The target is ribosomal silencing factor RsfS, from Planctomycetota.

Target sequence: MAKRVPRSARSPAAKPARAPRVTKIIPDSTRPRPKPTRPTDKARAFAVACAKLLAQNHCEDITALDLVGVSPICDYFVIATGTSDRQLRAVADHLTDLGKASGDKPFGVAGYDEGAWIIVDYVDVVIHLFDADKRAYYDLDSLWGDRPKVDWA

Starting binder: MSEEQVERLERIIRRALEKGNPRARSLEPLVEDEAKRRRILEGLSEIDPELVDEFIDRVERRRRERQ

Structure prediction before any mutation:
Amino acid sequence: MAKRVPRSARSPAAKPARAPRVTKIIPDSTRPRPKPTRPTDKARAFAVACAKLLAQNHCEDITALDLVGVSPICDYFVIATGTSDRQLRAVADHLTDLGKASGDKPFGVAGYDEGAWIIVDYVDVVIHLFDADKRAYYDLDSLWGDRPKVDWA
Amino acid sequence: MSEEQVERLERIIRRALEKGNPRARSLEPLVEDEAKRRRILEGLSEIDPELVDEFIDRVERRRRERQ
């Protein structure tokens, strides 16, 4: 059934298929947030490395934003568009491996199974991977669209 | 996603703006555009209901001045 296939047994609303969450033991409404793991210059370098990885894997419309000191969400915000759920899942895996090379793990990876909007959350750097329709619909670009872009190329 | 979560996010940002917190100024569009606020929170909830609270908690706790 086409409408229900995206949320069948592999739906994000089902029990998590991913490894246990990083901070499962803390109550939802009072959960302390993890501290940033990197100085801002290292976080910038990591965001640049993420953007380059996405380009090497043929993602489109790659944007990296500098939010240091102006947002409580993260220090660097990376957005990219992919053409298939397989590509998005593959680059999410590569982004996780990239962090492991420096002894880091994502705080969380969400949306992996659907492969339409995947969030790879390193706290100081947050990467959003969209298919084109989801990117246009949620329009996160315009929320901080006037913030300085990071020159990652 | 509940109406209380939508209202809590708006309230947290509005209070920070009223106190003159410079970190909250970048979030003013989420106070002024209820449709965008709802759309983002609904999208997060469809991925994983815990993401809504994580987003709101991050805004609440990290709105303090950094550095």

Every structure here was modelled, and every verdict on binding came from a computed prediction about the interface, not from a measurement.

The first trial made two edits to the starting design, which was the first incumbent: R to F at position 23 and R to L at position 66. R23, in the binder's second helix, rested against the target's G69. R66, in the tail after the last helix, formed a salt bridge with the target's D75. The complex between the target and this doubly edited variant was predicted to bind far less tightly than the incumbent, which therefore stayed in place. In the model, F23 lay against the target's V70 and P72, L66 had no lasting contact, and the whole binder moved. A likely contributor is charge: leucine has none, so it could not replace the salt bridge to D75.

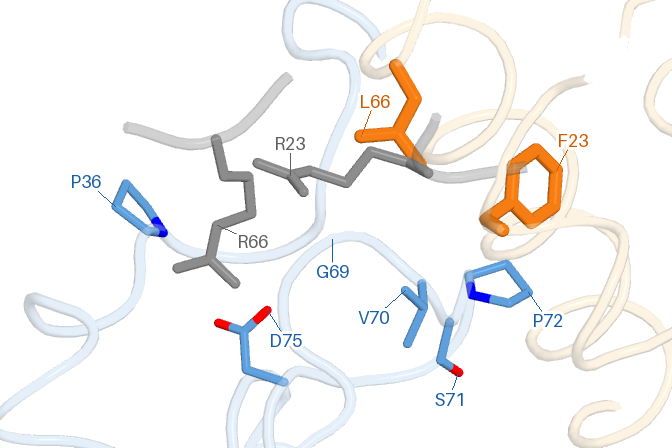
R to F at position 23 and R to L at position 66, with the old side chains in gray, the new ones in orange and target residues, including G69, V70, P72 and D75, in blue. The close-ups each come from a single predicted structure, whose polar contacts are dashed; only those that persist from model to model count as bonds in the text.

The next trial returned to the starting design and tried L to Y at position 27 with D to Q at position 48. L27, in helix 2, packed against the target's P72 and W144. D48, in a loop, only brushed the target's R18. The binder bearing these two edits was predicted to underperform the incumbent by a wide margin, and neither edit was kept. The model gave no trustworthy placement for the variant, so new contacts cannot be read. One possible reason is that tyrosine is larger than leucine and carries a polar hydroxyl, which may have suited this greasy spot poorly.

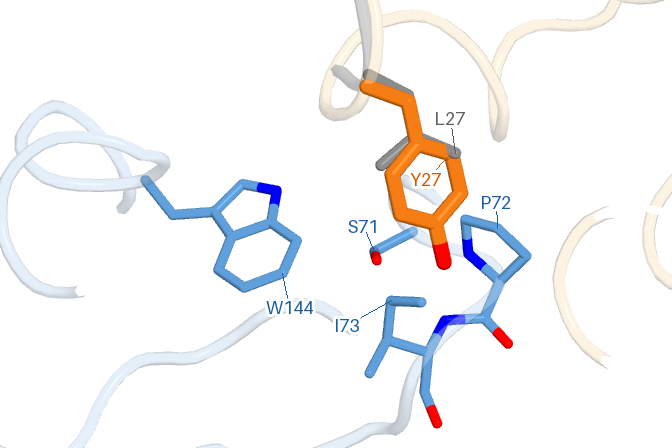
L to Y at position 27, laid onto the earlier design's pose, near target residues S71, P72, I73 and W144.

The third trial paired R to Q at position 8 with I to L at position 47. R8, in helix 1, had no lasting contact with the target. I47, in helix 3, packed against the target's A110 and W117. R to Q at position 8 and I to L at position 47 on the binder: predicted binding far down versus the incumbent, which was retained. Again the variant could not be placed reliably. Leucine is as greasy as isoleucine but branches differently, so a mismatch of shape at position 47 is a fair guess, though no more than that.

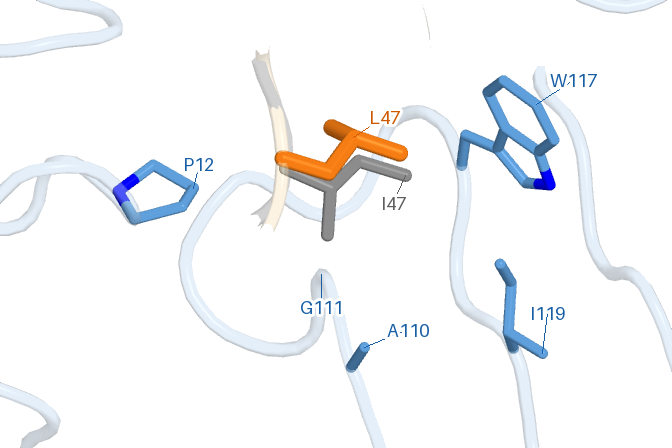
I to L at position 47, laid onto the earlier design's pose, near target residues A110, G111, W117 and I119.

Helix 3 was edited again in the next trial, with G to I at position 43 and I to M at position 47. G43 made only slight contact with the target's W117 and Y138, while I47 still packed against A110 and W117. The complex between the target and this variant was predicted to bind much less tightly than the incumbent, so the starting design remained. No dependable pose came out of the model. Size may have mattered: isoleucine put a bulky side chain where glycine had none, close to two large aromatic residues of the target. The two edits cannot be separated.

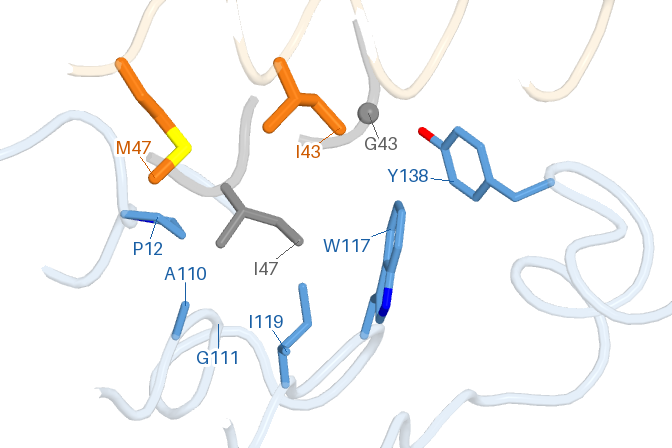
G to I at position 43 and I to M at position 47, laid onto the earlier design's pose, near target residues A110, W117, I119 and Y138.

The fifth trial combined R to E at position 25 with K to R at position 36. R25, in helix 2, had no steady partner on the target. K36, in helix 3, hydrogen-bonded to the backbone of the target's D139, formed a salt bridge with that same residue and hydrogen-bonded to S142. The binder bearing both edits was predicted to outperform the incumbent, by a plain margin, and became the new incumbent. R36 kept the salt bridge to D139 and the hydrogen bond to S142, as its positive charge would allow, and E25 came lightly against V70. These contacts do not show where the gain came from.

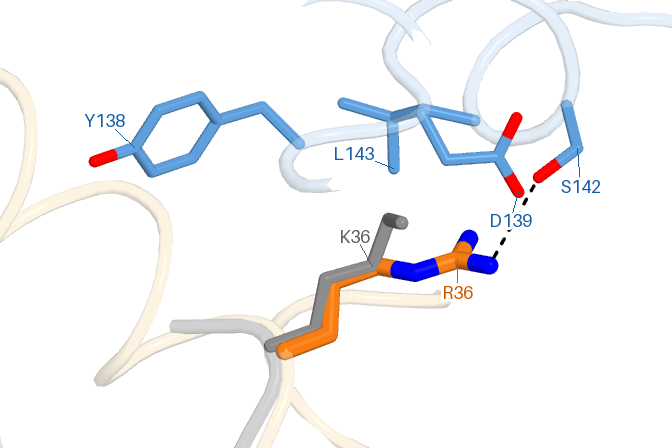
K to R at position 36, near target residues Y138, D139, S142 and L143.

On this new incumbent, the next trial made E to R at position 25, which restored the original residue, and F to P at position 55. E25 grazed the target's V70, and F55, in helix 4, packed against the target's I73. E to R at position 25 and F to P at position 55 on the binder: predicted binding far down versus the incumbent, and both edits were dropped. The model found no credible pose. Proline lacks phenylalanine's aromatic ring and fits poorly within a helix, which makes position 55 a reasonable suspect, but the pair was never split.

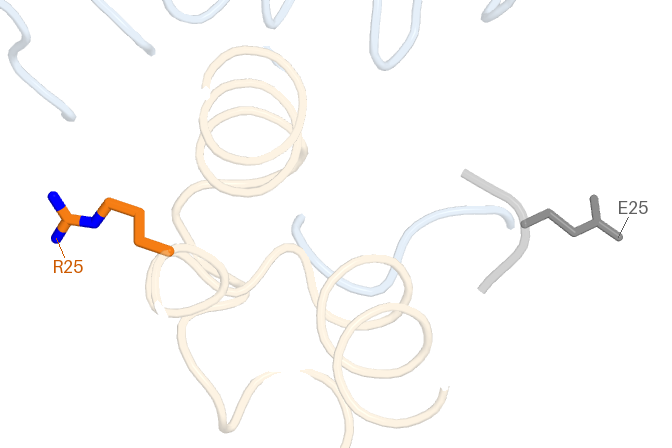
E to R at position 25, laid onto the earlier design's pose, with no target residue close enough to be drawn.

The seventh trial put F at position 23 in place of R once more, this time with Q to M at position 67. In this incumbent, R23 lightly touched the target's G69, V70, S71 and P72, and Q67, the last residue, had no lasting contact. The complex between the target and the variant was predicted to bind far less tightly than the incumbent, which stood. The variant's placement was too uncertain to interpret. Phenylalanine is aromatic and uncharged, so the loss of arginine's charge beside this loop may have counted.

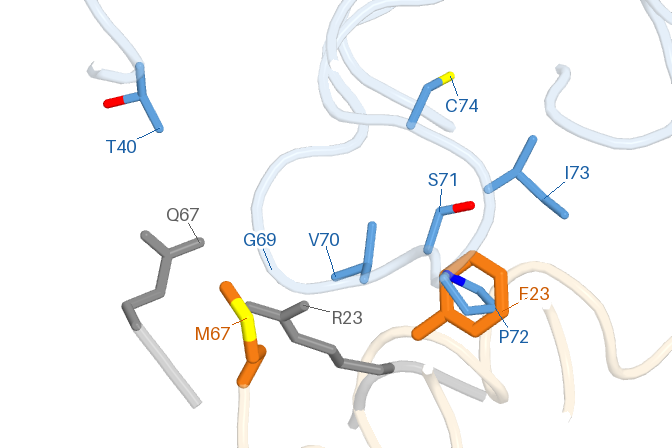
R to F at position 23 and Q to M at position 67, laid onto the earlier design's pose, near target residues G69, V70, S71 and P72.

Two acidic residues were edited next: E to Q at position 46 and D to E at position 57. E46, in helix 3, lay loosely against the target's K134 and Y138. D57, in helix 4, had no steady contact. The binder bearing these edits was predicted to underperform the incumbent heavily, and it was set aside. With no reliable pose, the contacts explain little. Glutamine is neutral, so any attraction between E46 and the positive K134 would have weakened.

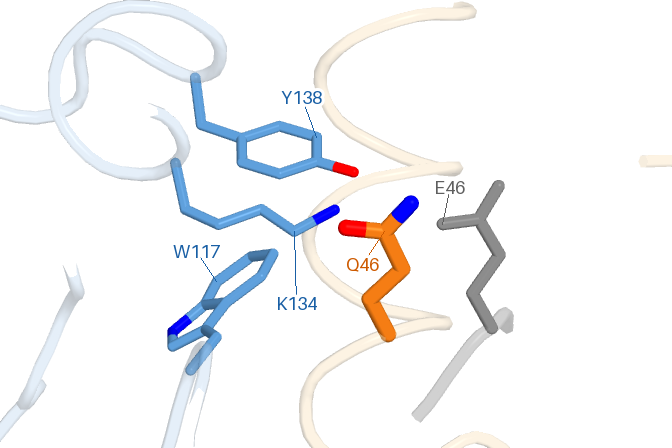
E to Q at position 46, laid onto the earlier design's pose, near target residues W117, K134 and Y138.

The ninth trial made S to A at position 45 and R to I at position 63. S45, in helix 3, did not contact the target steadily, and R63, in helix 4, skimmed the target's P72. S to A at position 45 and R to I at position 63 on the binder: predicted binding up versus the incumbent, plainly so, and both edits were carried forward. I63 now packed against P72, while A45 still had no partner. Elsewhere, the binder's E54 no longer sat near the like-charged D121 of the target, and R58 gave up a hydrogen bond to the backbone of I73. A greasy side chain against proline is a plausible source of the gain.

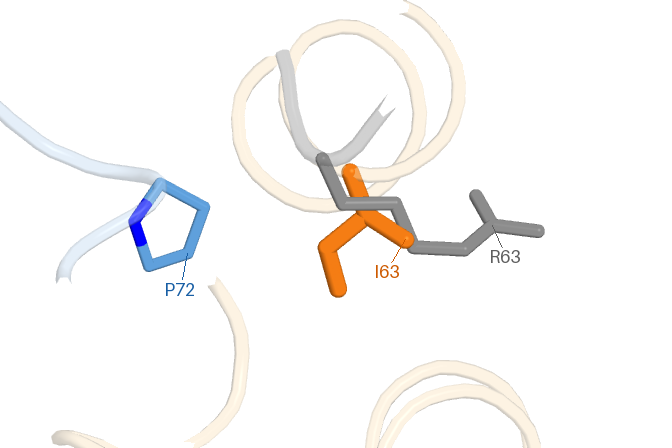
R to I at position 63, near target residue P72.

From there, the tenth trial tried R to E at position 15 and R to G at position 23. R15, in helix 1, had no lasting contact, and R23 still rested lightly on G69, V70, S71 and P72. The complex between the target and this variant was predicted to bind far less tightly than the incumbent, which was kept. G23 grazed the same four residues and E15 touched nothing steadily, but the binder shifted: R62 gained packing on the target's I73, and V59 lost its packing on P72. Glycine has no side chain to fill arginine's space, though the listed contacts hardly account for so large a drop.

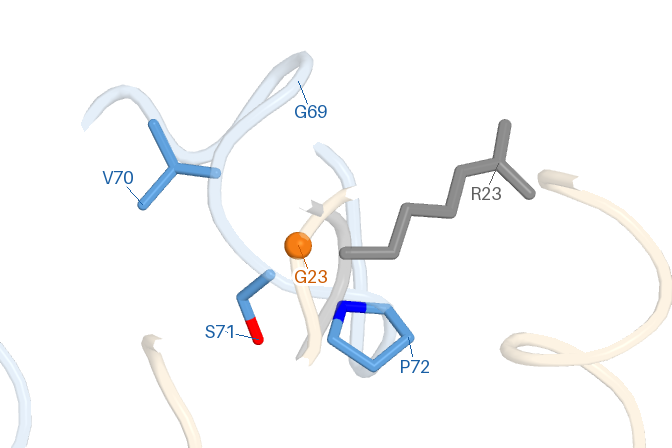
R to G at position 23, near target residues G69, V70, S71 and P72.

R to G at position 23 appeared again in the next trial, now with I to L at position 40. R23 had the same light contacts as before, and I40, in helix 3, packed against the target's L140. The binder bearing these edits was predicted to underperform the incumbent by a large margin, and the incumbent stayed. G23 touched only V70, S71 and P72, and L40 sat loosely by W117 and L140. The pose moved, R62 gained packing on I73, S26 lost a backbone-to-backbone hydrogen bond with V70 and its packing on W144, and V59 came off P72. Weaker packing across helices 2, 3 and 4 fits the result, but the blame cannot be divided.

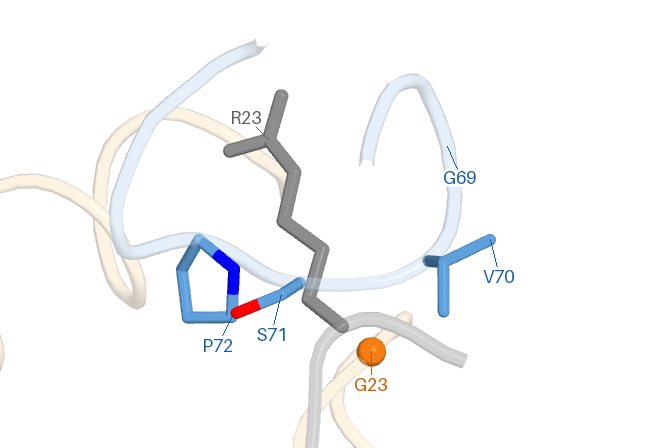
R to G at position 23, near target residues G69, V70, S71 and P72.

The twelfth trial made neighbouring edits near the start of helix 2: P to R at position 22 and R to G at position 23. P22 brushed the target's G69 and V70, and R23 lightly touched those two along with S71 and P72. P to R at position 22 and R to G at position 23 on the binder: predicted binding down versus the incumbent, plainly rather than drastically, so neither edit was kept. The new residues touched the same target residues as the old ones. R66 gained a salt bridge with D75 and a hydrogen bond to the backbone of S71, but R61 came near the like-charged R33, S26 lost its packing on W144 and L27 its packing on I73. The lost packing may have outweighed the polar gains.

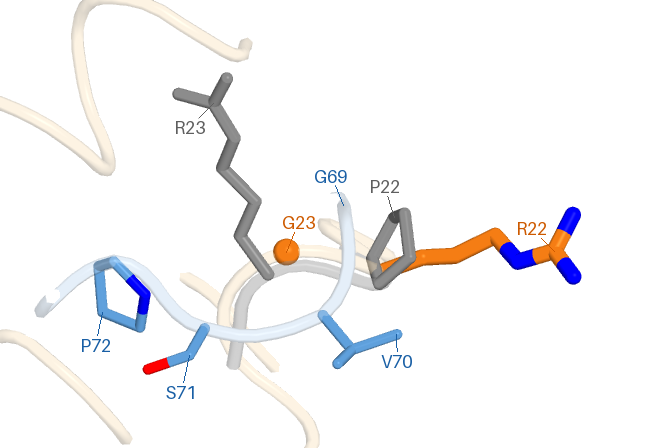
P to R at position 22 and R to G at position 23, near target residues G69, V70, S71 and P72.

The thirteenth trial tried P to R at position 22 again, with R23 left alone and A to G at position 16 added. A16, in helix 1, had no steady contact, and P22 brushed G69 and V70. The complex between the target and this variant was predicted to bind more tightly than the incumbent, by a plain margin, and it took over as the incumbent. R22 touched G69 and V70 as lightly as proline had, and G16 touched nothing steadily. The visible change was next door: R23 now packed against V70, S71 and P72, while S26 lost its backbone-to-backbone hydrogen bond with V70 and its contacts with S71. Firmer packing by R23 may have helped, but how the edits brought it about is unclear.

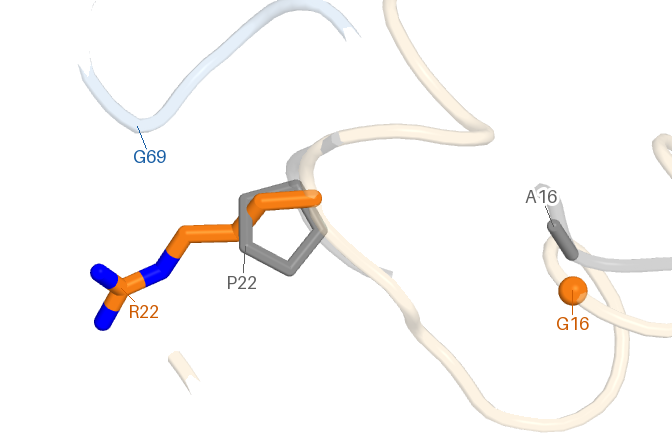
P to R at position 22 and A to G at position 16, near target residue G69.

Helix 4 came next, with R to S at position 62 and I to F at position 63. R62 hydrogen-bonded to the backbone of the target's P72, packed on P72 and I73, and formed a salt bridge with D75. I63 packed on P72. The binder bearing both edits was predicted to underperform the incumbent by a wide margin and was discarded. No trustworthy pose emerged. Serine is short and uncharged, so it could not have maintained the salt bridge to D75.

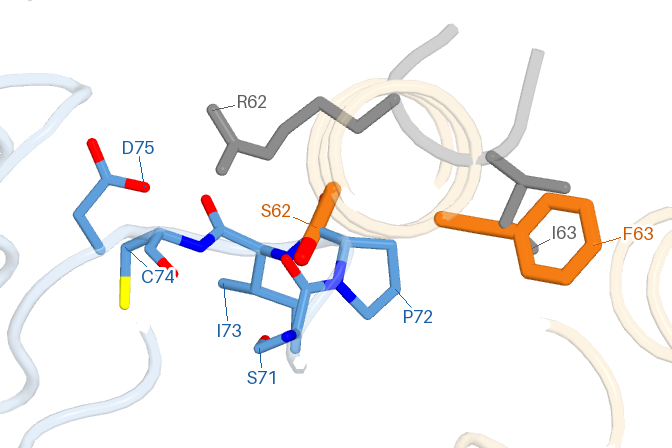
R to S at position 62 and I to F at position 63, laid onto the earlier design's pose, near target residues P72, I73 and D75.

The fifteenth trial paired R to K at position 36 with L to N at position 51. R36 hydrogen-bonded to the backbone of D139 and to S142 and packed on the target's L143. L51, in helix 4, packed on A110. R to K at position 36 and L to N at position 51 on the binder: predicted binding far down versus the incumbent, which held its place. K36 kept all those contacts and added a salt bridge with D139, whereas N51 only grazed A110. The backbone of S26 gained a hydrogen bond to W144, and E54 lost its packing on R31. Polar asparagine against alanine is the likelier weakness, since lysine kept its contacts.

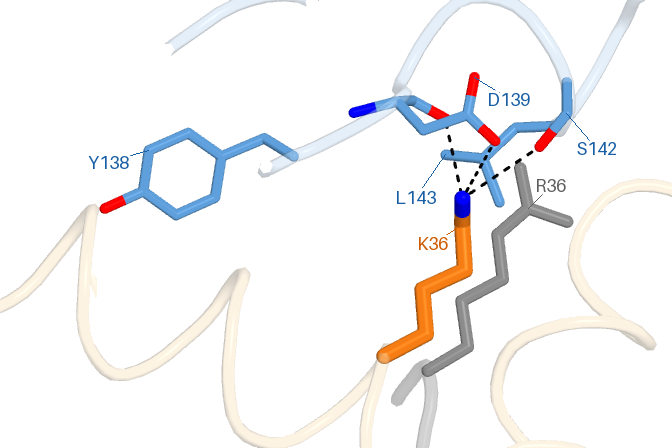
R to K at position 36, near target residues Y138, D139, S142 and L143.

In the next trial the edits were R to M at position 23 and E to T at position 50. R23 packed on V70, S71 and P72, and E50, in helix 4, lightly touched the target's R31. The complex between the target and this variant was predicted to bind far less tightly than the incumbent, so nothing changed hands. M23 packed on the same three residues and on G69 too, while T50 lost touch with the target. Packing alone therefore does not explain the drop. Both edits removed a charge, which may be part of the answer.

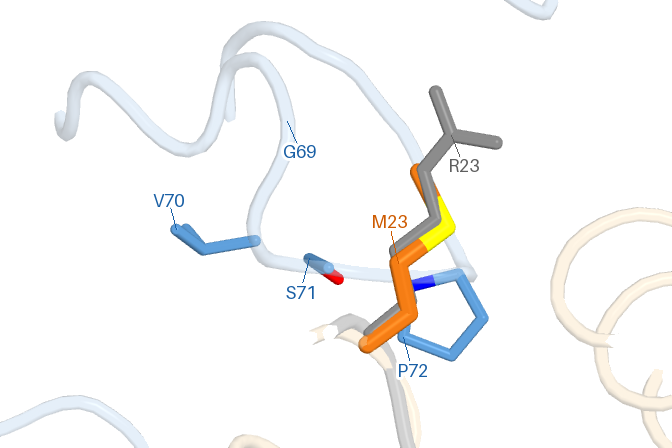
R to M at position 23, near target residues G69, V70, S71 and P72.

The seventeenth trial kept the charge at both of its sites: R to K at position 23 and E to D at position 54. R23 packed as before, and E54, in helix 4, packed on the target's R31. The binder bearing these edits was predicted to underperform the incumbent substantially, and the incumbent remained. K23 merely brushed G69, D54 had no steady contact, the pose shifted, and L51 came away from A110. Aspartate is shorter than glutamate, which may explain the lost contact with R31.

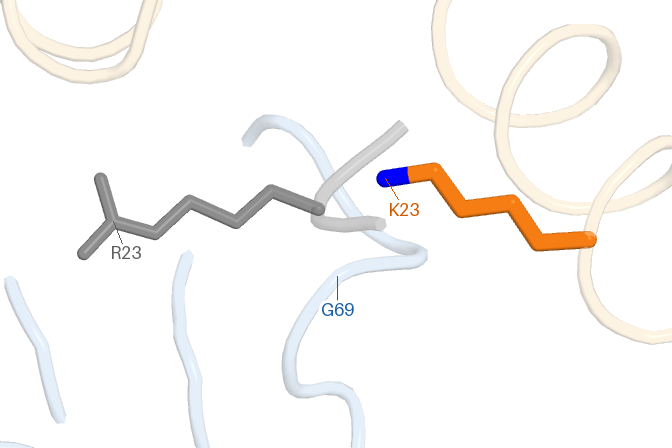
R to K at position 23, with the old binder laid onto the new pose, near target residue G69.

Trial eighteen edited helix 3 twice, with R to A at position 39 and L to F at position 44. R39 hydrogen-bonded to the backbone of the target's Y137 and packed on Y137 and Y138, while L44 packed on W117. R to A at position 39 and L to F at position 44 on the binder: predicted binding far down versus the incumbent, and both edits were rejected. The variant had no dependable pose. Alanine is too small and nonpolar to do arginine's work at position 39, though the bulkier phenylalanine may also have contributed.

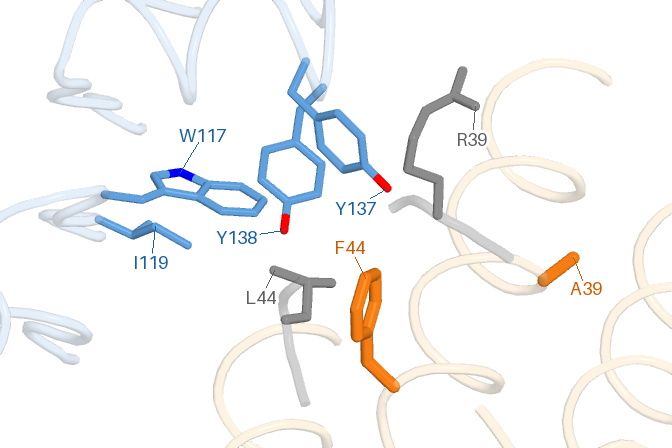
R to A at position 39 and L to F at position 44, laid onto the earlier design's pose, near target residues W117, I119, Y137 and Y138.

The nineteenth trial made L to K at position 27 and L to A at position 51. L27 packed on P72 and W144, and L51 on A110. The complex between the target and this variant was predicted to bind far less tightly than the incumbent, which was kept. K27 found no steady partner and A51 only grazed A110. The binder shifted, bringing I12 onto P72 and L17 onto L143 and W144, but R23 lost its packing on V70, S71 and P72. A charged lysine in place of a greasy leucine is a likely part of the problem.

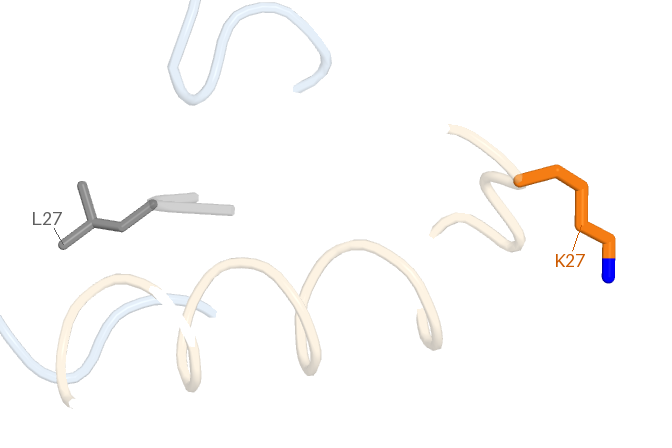
L to K at position 27, with the old binder laid onto the new pose and no target residue close enough to be drawn.

That was the last trial, and the overall best was the variant from the thirteenth. It carried six edits: A to G at position 16, P to R at 22, R to E at 25, K to R at 36, S to A at 45 and R to I at 63. It was predicted to bind far better than the starting design.

Final binder: MSEEQVERLERIIRRGLEKGNRRAESLEPLVEDEARRRRILEGLAEIDPELVDEFIDRVERRIRERQ

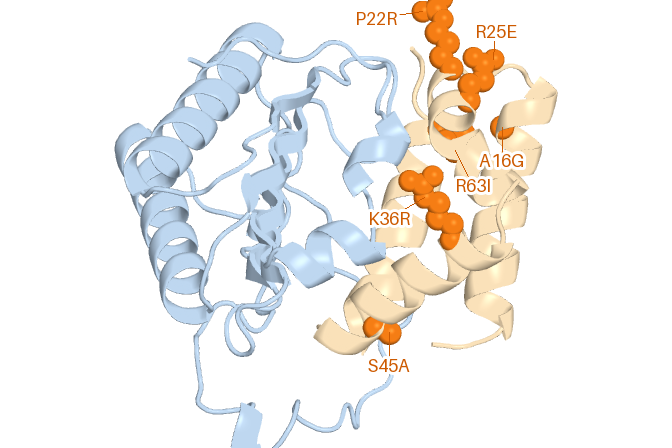
The whole final complex, with the target in pale blue, the binder in pale orange and the side chains that differ from the start as orange spheres.

What, then, did this target want from a binder? The predictions favored greasy side chains where the target is greasy: L27 against P72 and W144, I47 against A110 and W117, L51 against A110, and I63 against P72. Both replacements tried at each of positions 27, 47 and 51 came with large predicted losses, even the conservative I to L at 47. I40, L44 and F55 packed in the same way, and the single replacement tried at each also lost.

They favored arginine at position 23, beside the loop from G69 to P72. Phenylalanine, glycine, methionine and lysine all fared worse there, so neither packing nor positive charge alone seemed enough. Arginine also looked well placed at 39, by Y137 and Y138, and at 62, by P72, I73 and D75. At 36, by D139 and S142, it went with a gain when it came in and a loss when it left. Glutamate at 54, by R31, appeared preferable to the shorter aspartate.

The things to avoid were polar or charged residues at the greasy positions, proline at 55, and small replacements for the working arginines. These remain leanings, because every trial changed two residues at once. The clearest comparison concerned P to R at position 22, which went with a loss beside G23 and a gain when R23 was kept, although position 16 differed as well.